# Side-chain edits in a minibinder against a YolD-like family protein

The target was a YolD-like family protein from a Planctomycetota bacterium, possibly a single domain of it. Every structure and binding effect described here was predicted by computation, and none was measured.

Target sequence: MVRLADNDPDLTEQIQKLMQRLREARTQPNVQLAFRDGRRLVGAITFVERLGTGRLINVEEEFALDFNIYDLETVDFP

Starting binder, 90 residues: SSIKDKFKEIADVLKKIKGLSDKTEDEIKNIVKEVAKEKVGIDFDEDPSYFILVYVKKNGDIRILLKYVNYYEDEDEPDYAEVIYIPKPQ

Here is the predicted structure of the unmutated complex.
């Protein structure tokens, strides 16, 4: 379980929504992750809910990136 | 054996197959499915936990993603993905 930010109910709700989206995204081939630093990257993901960590893998672009749920703004997929 | 060990075994077999660079992505996908079922008992067509993507570059290099999703988080097998790279023979 990802630890929630103390005394910030808006951040808590955002992380809970991201958590739900990541659970659903685990079965999708083309997940778009928007990061807080402005990056937008696409690929298949793995995600470990207990740690809040995952990996984004794009085989076509030869790209892989480890991420933390706190790095993300959005998780989108078709 | 673990999912990681099973995917590694599939990769080792695939790297020994000659002529893959002459095949379509669909043909390569079918070969991967056959190897998985025969060698490690994974059936990509029947088991929704397993995923495969195949990409063949214009130069003939092949990239294959094998992925496992752990739907029942009470197991010791987390989500796992392995990318298999098979360069075109020189």
């Amino acid at each position: 379980m990802v630890r929630l930010a103390d005394n910030d109910p808006d951040l808590t709700e955002q992380i809970q929504k991201l958590m739900q989206r990541l659970r659903e995204a685990r079965t999708q081939p083309n997940v778009q992750l928007a990061f807080r630093d402005g990056r937008r990257l696409v690929g298949a993901i793995t995600f470990v809910e207990r740690l809040g960590t995952g990996r984004l893998i794009n085989v076509e672009e030869e790209f892989a990136l480890d991420f933390n749920i706190y790095d993300l703004e959005t998780v989108d997929f078709p | 054996s673990s999912i990681k060990d099973k995917f590694k075994e599939i990769a080792d077999v695939l790297k020994k197959i000659k002529g893959l660079s002459d095949k379509t992505e669909d043909e390569i996908k079918n070969i991967v499915k056959e190897v998985a079922k025969e060698k490690v008992g994974i059936d990509f067509d029947e088991d929704p936990s397993y995923f495969i993507l195949v990409y063949v570059k214009k130069n003939g290099d092949i990239r294959i993603l094998l992925k496992y999703v752990n739907y029942y988080e009470d197991e010791d097998e987390p989500d796992y993905a392995e990318v298999i790279y098979i360069p075109k023979p020189q």

The site on the target included a stretch from R26 to P29, a strand from A44 to V48, the acidic E49, and a hydrophobic patch at I57 and V59 beside E60 and E62. The binder met it with three strands and a long loop. All edits were made in the binder, each mutant starting from the best design up to that point, called the parent sequence.

## 1. Y55A

Binder Y55, on the first strand, rested against target E60. As a variant of the parent sequence, Y55A was predicted to be about equally effective, and it was not kept. Alanine still touched E60, while binder K57 gained a hydrogen bond to that residue's backbone and binder L65 reached target V59. These gains may have offset the missing ring.

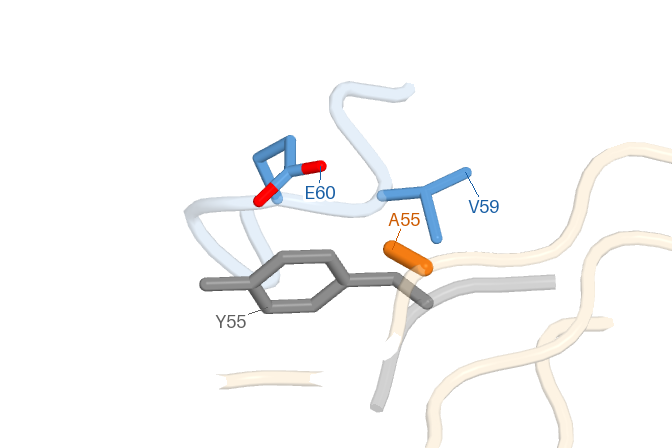
Y55A beside target V59 and E60, with the old side chain gray, the new one orange and target residues blue. Dashes in these pictures mark polar contacts in a single prediction; only those that persist from model to model count as bonds in the text.

## 2. V54I, K67L, E73D and E75D

Binder K67, on the second strand, hydrogen-bonded to the backbone of target R26 and I45, and the loop residue E73 formed a salt bridge with R26. V54 and E75 had no steady target contacts. The mutant's predicted grip was far looser than before, and no reliable complex emerged. Leucine cannot replace lysine's side-chain hydrogen bonds, a plausible cause that this combination did not isolate.

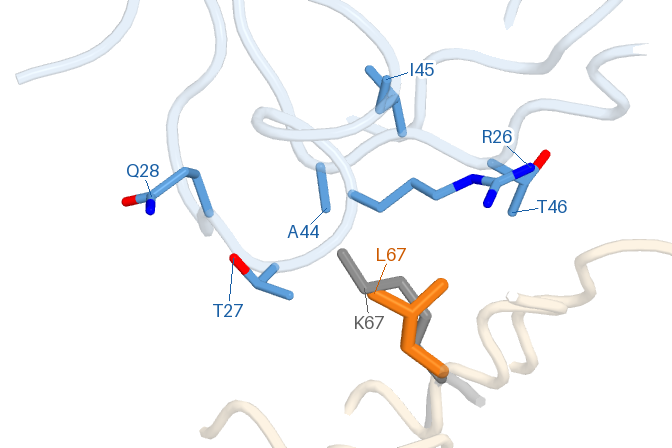
K67L near target R26, T27, I45 and T46.

## 3. R63I, K67A, E73Q and D79M

Besides K67 and E73, these edits replaced binder R63, which lay on target V59 and paired with E62, and the loop residue D79, which paired with target R26, touched T46 and hydrogen-bonded to the F47 backbone. This binder was computed to bind far more weakly than the parent sequence and could not be placed with confidence. Removing so many charged partners together probably dismantled the polar network.

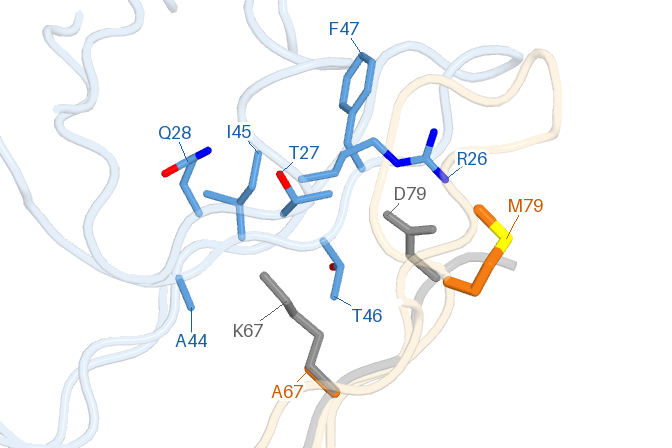
D79M and K67A laid onto the earlier pose, near target R26, I45, T46 and F47.

## 4. L53Q

Binder L53, on the first strand, lay against target P29. Mutant L53Q behaved in the model as a greatly improved binder and became the parent sequence. Glutamine hydrogen-bonded to the P29 backbone. Proline's carbonyl can accept a hydrogen bond, so the amide probably supplied a directional anchor that leucine could not.

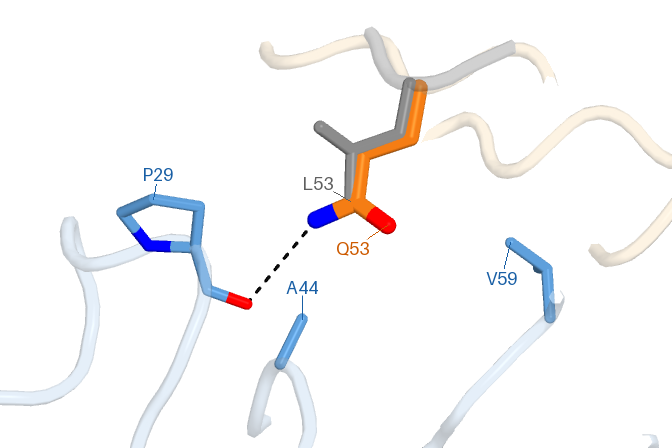
L53Q near target P29, A44 and V59.

## 5. Y55D, N70R, D79N and A81L

Binder Y55 touched target E60, the N70 backbone hydrogen-bonded to target R26, and D79 engaged R26, T46 and F47. A81, on the third strand, grazed target T46 and I57. Predicted binding strength shrank sharply, leaving no trustworthy pose. Repulsion of D55 by E60 or of R70 by R26, the neutralized D79 and crowding by leucine could each have contributed.

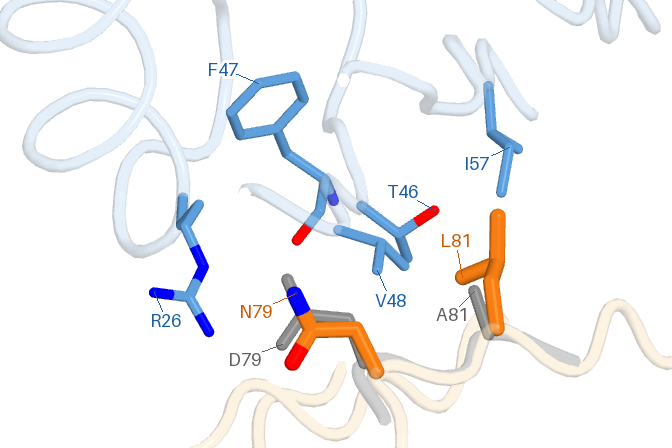
D79N and A81L laid onto the earlier pose, near target R26, T46, F47 and I57.

## 6. E9I, N70D, Y72E and E75P

Only binder N70 held a steady contact, through its backbone to target R26. E9 lay in the first helix, and Y72 and E75 in the long loop. The mutant was predicted to be a stronger binder, and all four edits entered the parent sequence. D70 kept the backbone bond, P75 brushed target R50, and I9 and E72 stayed clear of the target. The contacts did not explain the gain, though a stiffer loop or acidic groups near R26 may have helped.

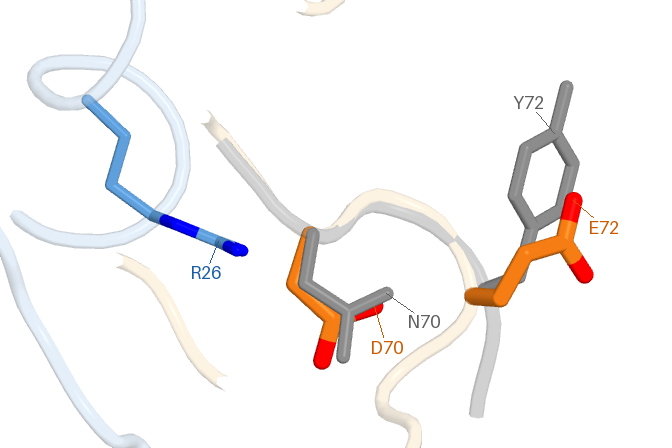
N70D and Y72E near target R26.

## 7. F51G, Y55H, R63A and A81G

Binder F51, on the first strand, leaned on target T27, and Y55 now covered both V59 and E60. R63 paired with target E62, while A81 lightly met T46 and I57. The modelled grip was much looser than before. G51 lost T27, H55 only skimmed V59, and A63 kept V59 but gave up the salt bridge. Binder Y71 and K67 also lost their packing on T27 and T46, respectively. Smaller side chains probably thinned the interface, and glycines may have loosened the strands.

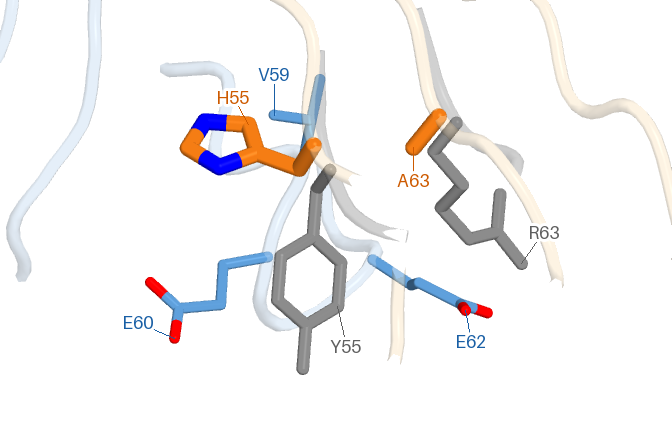
R63A and Y55H near target V59, E60 and E62.

## 8. Y55F, R63P, L65V and E73N

Binder Y55 and R63 flanked target V59, with R63 also bound to E62. L65, on the second strand, sat against target I57, and E73 paired with R26. This mutant was expected to bind more weakly than the parent sequence. F55 met P29 and V59, P63 lost E62, V65 left I57, and N73 lost R26. Binder Q53 also lost its hydrogen bond to P29, although K57 gained one to the E60 backbone. Proline suits strands poorly and valine has less reach than leucine, but neither effect was isolated.

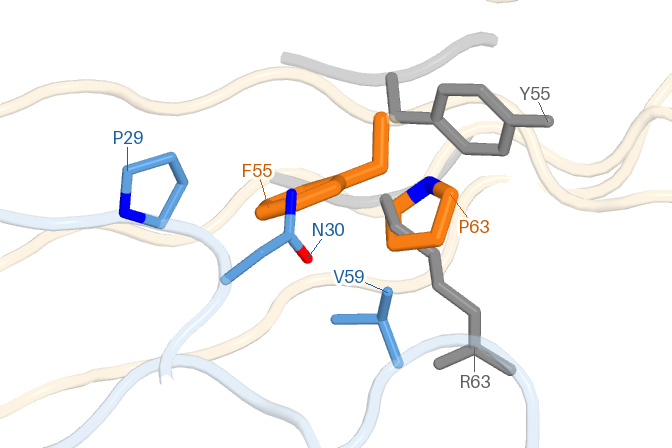
Y55F and R63P near target P29, N30 and V59, with the old binder laid onto the new pose.

## 9. K16S

Binder K16, in the first helix, had no lasting contact with the target. The computed behavior of K16S was roughly equivalent to that of the parent sequence, which was retained. Serine was likewise out of contact, consistent with a position remote from the site.

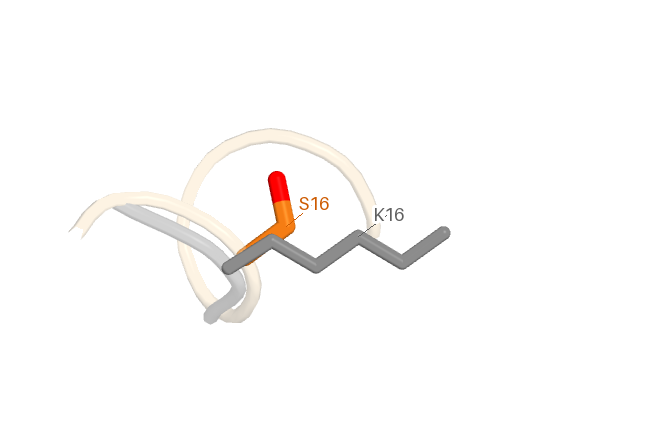
K16S, with no target residue close enough to be drawn.

## 10. V69Y

The binder's loop residue V69 nestled against target R26. For V69Y, predicted binding strength fell steeply, and the complex could no longer be modelled confidently. The large, rigid ring probably did not fit the space beside R26.

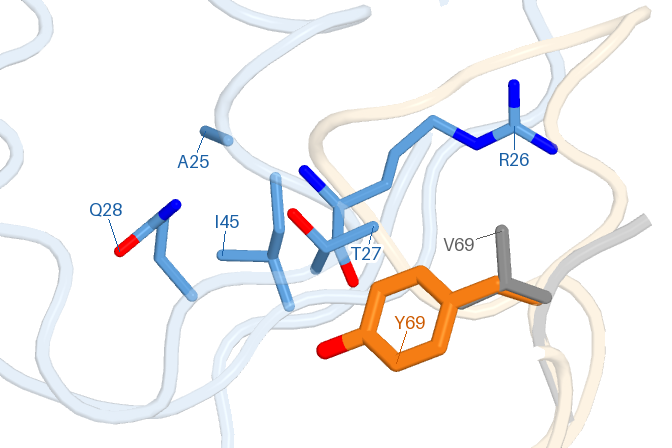
V69Y laid onto the earlier pose, near target R26, T27 and I45.

## 11. F51N, Q53I, V69E and A81H

Binder F51 touched target T27, Q53 bonded to the P29 backbone, V69 met R26, and A81 sat at the fringe of T46 and I57. The mutant was predicted to be a far weaker binder, and its pose shifted. E69 paired with R26 and bonded to the F47 backbone, and H81 pressed on I57. However, N51 scarcely reached T27, I53 touched P29 without a hydrogen bond, and binder K57 traded E62 for E60. The new contacts apparently did not repay those lost.

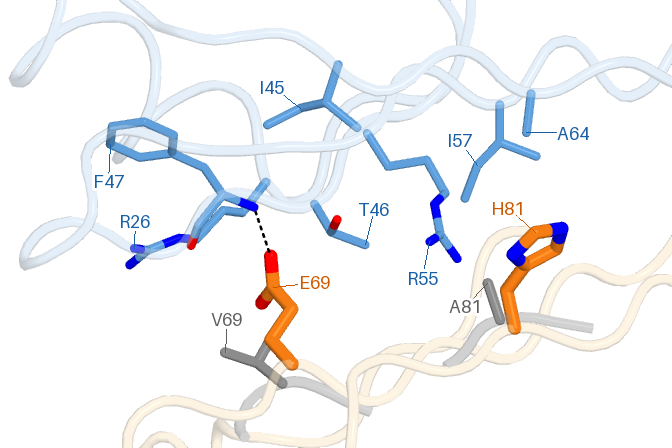
V69E and A81H near target R26, T46, F47 and I57, with the old binder laid onto the new pose.

## 12. F51Y

The ring of binder F51 lay on target T27. The predicted grip of F51Y was looser than before. Tyrosine kept the same contact, so the reason was unclear, though its hydroxyl may have shed water without finding a partner.

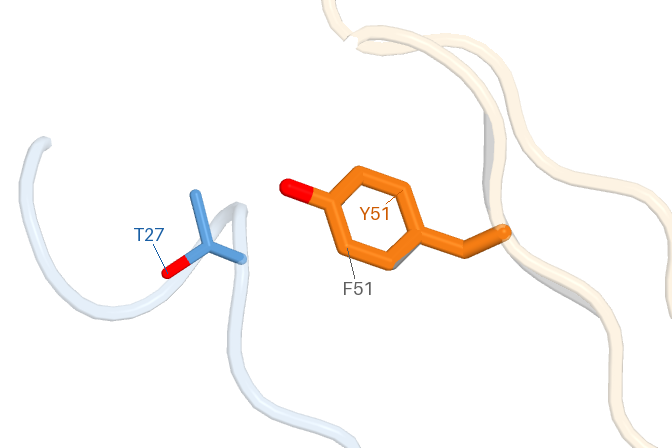
F51Y beside target T27.

## 13. L65E

Binder L65 made a hydrophobic contact with target I57. L65E was computed to bind far more weakly than the parent sequence, with no dependable binding geometry. Burying a carboxylate against this nonpolar patch was probably costly.

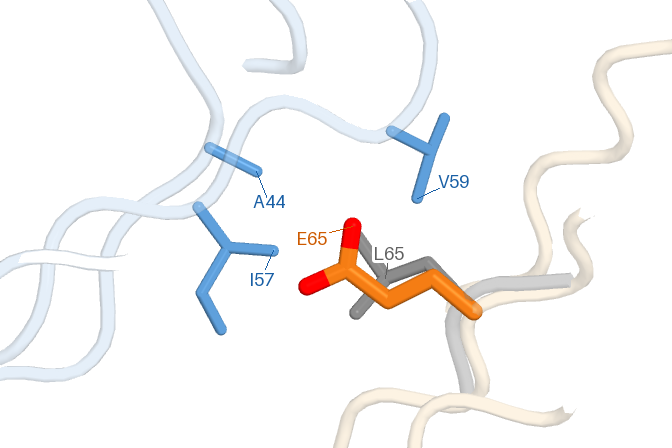
L65E laid onto the earlier pose, near target A44, I57 and V59.

## 14. E73N

Binder E73 formed a salt bridge with target R26 but also lay near the like-charged E49. E73N behaved in the prediction much like the parent sequence and was not adopted. Asparagine made no steady contact, so attraction and repulsion may have been lost in equal measure. This suggested that the other edits drove the decline of mutant 8.

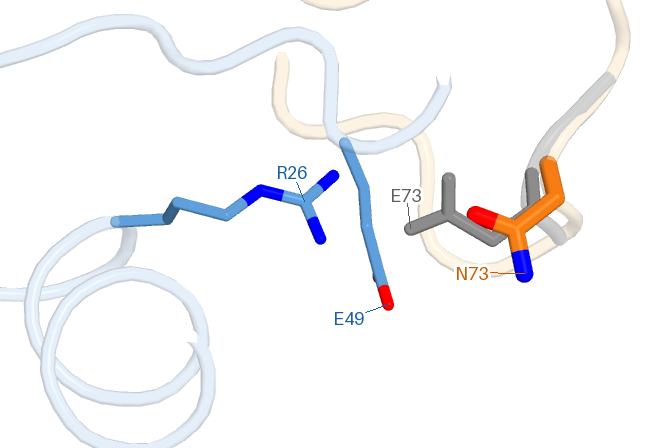
E73N near target R26 and E49.

## 15. L14I, Q53N, R63V and Q90R

Binder Q53 bonded to the target P29 backbone, and R63 engaged V59 and E62. The helical L14 and terminal Q90 made no steady contacts. Expected binding strength shrank greatly. N53 hardly reached P29, and V63 kept only V59, while I14 and R90 remained out of contact. Binder D61 came close to the like-charged target E62. A shortened amide and a lost positive charge were plausible joint causes.

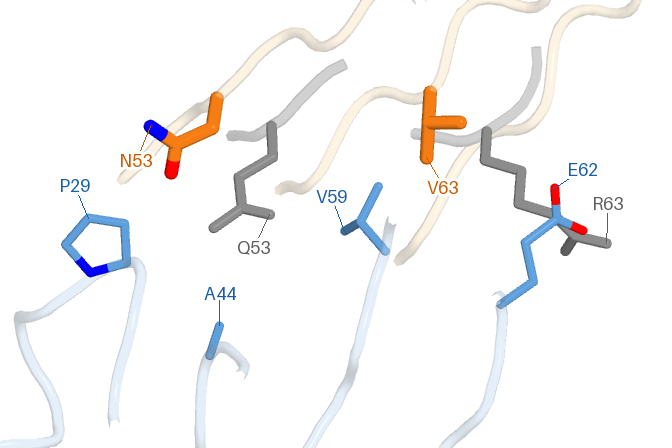
R63V and Q53N near target P29, V59 and E62.

## 16. L65H

This edit replaced the binder leucine that rested on target I57. L65H was modelled as a much weaker binder, and its placement was uncertain. Like glutamate, histidine brought polar atoms to a hydrophobic patch, which suggested that the difficulty went beyond negative charge.

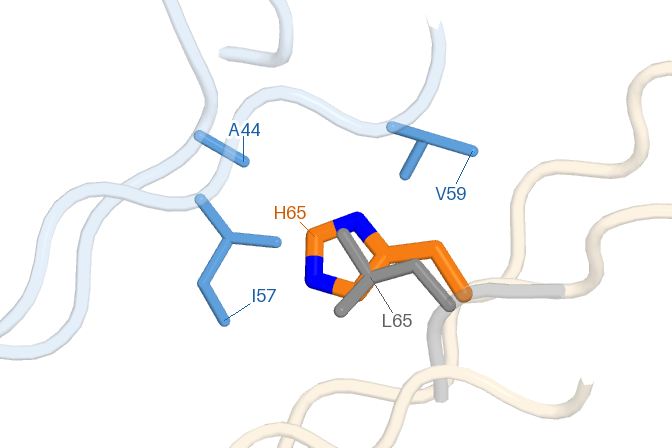
L65H laid onto the earlier pose, near target A44, I57 and V59.

## 17. Y71E

The binder's loop residue Y71 lay against target T27. The computed grip of Y71E was looser than before. Glutamate only brushed R26 and T27 and formed no salt bridge, so it probably gave up the ring's packing for little return.

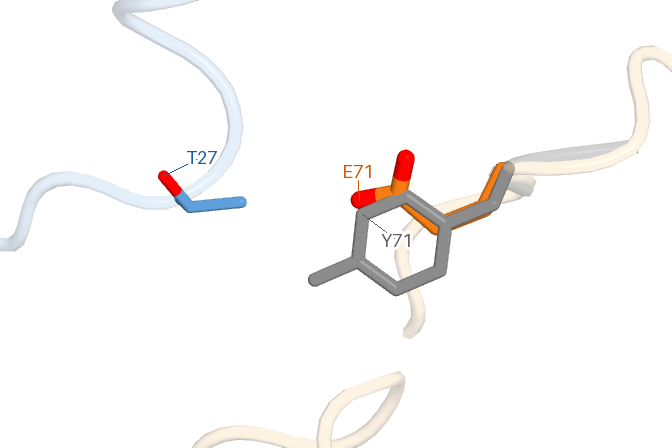
Y71E beside target T27.

## The preferred design and the target's requirements

The best design was mutant 6, which carried E9I, L53Q, N70D, Y72E and E75P. It had a confidently modelled interface and was predicted to bind far better than the starting binder.

Final sequence: SSIKDKFKIIADVLKKIKGLSDKTEDEIKNIVKEVAKEKVGIDFDEDPSYFIQVYVKKNGDIRILLKYVDYEEDPDEPDYAEVIYIPKPQ

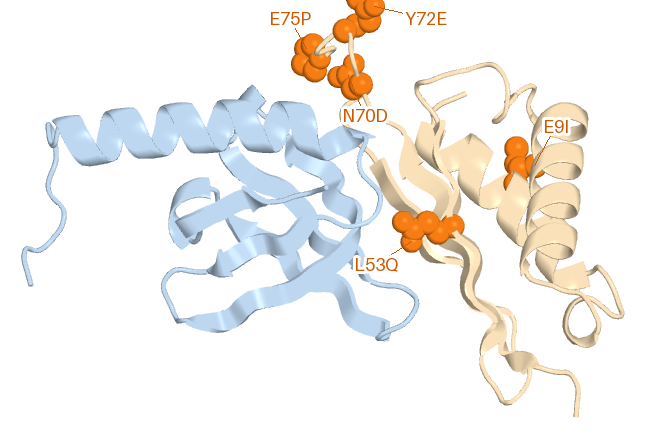
The final complex, with the target pale blue, the binder pale orange and side chains that differ from the start as orange spheres.

The clearest preferences in the predictions were for glutamine at binder position 53, able to reach the target P29 backbone, and for leucine at 65, against target I57. Around target R26 and T27 they favored compact valine at 69, phenylalanine at 51 and tyrosine at 71. They also favored keeping binder K67 for the R26 and I45 backbone, D79 for R26 and F47, and R63 for E62, although these were only ever changed alongside other residues. Binder K57, also paired with E62, and V83, on target V59, were never edited.

Binder positions 16, 55 and 73 each tolerated the one substitution tested alone. The predictions argued against polar residues at 65, a bulky ring at 69, an added hydroxyl at 51, glutamate at 71, and the removal of several charged anchors at once.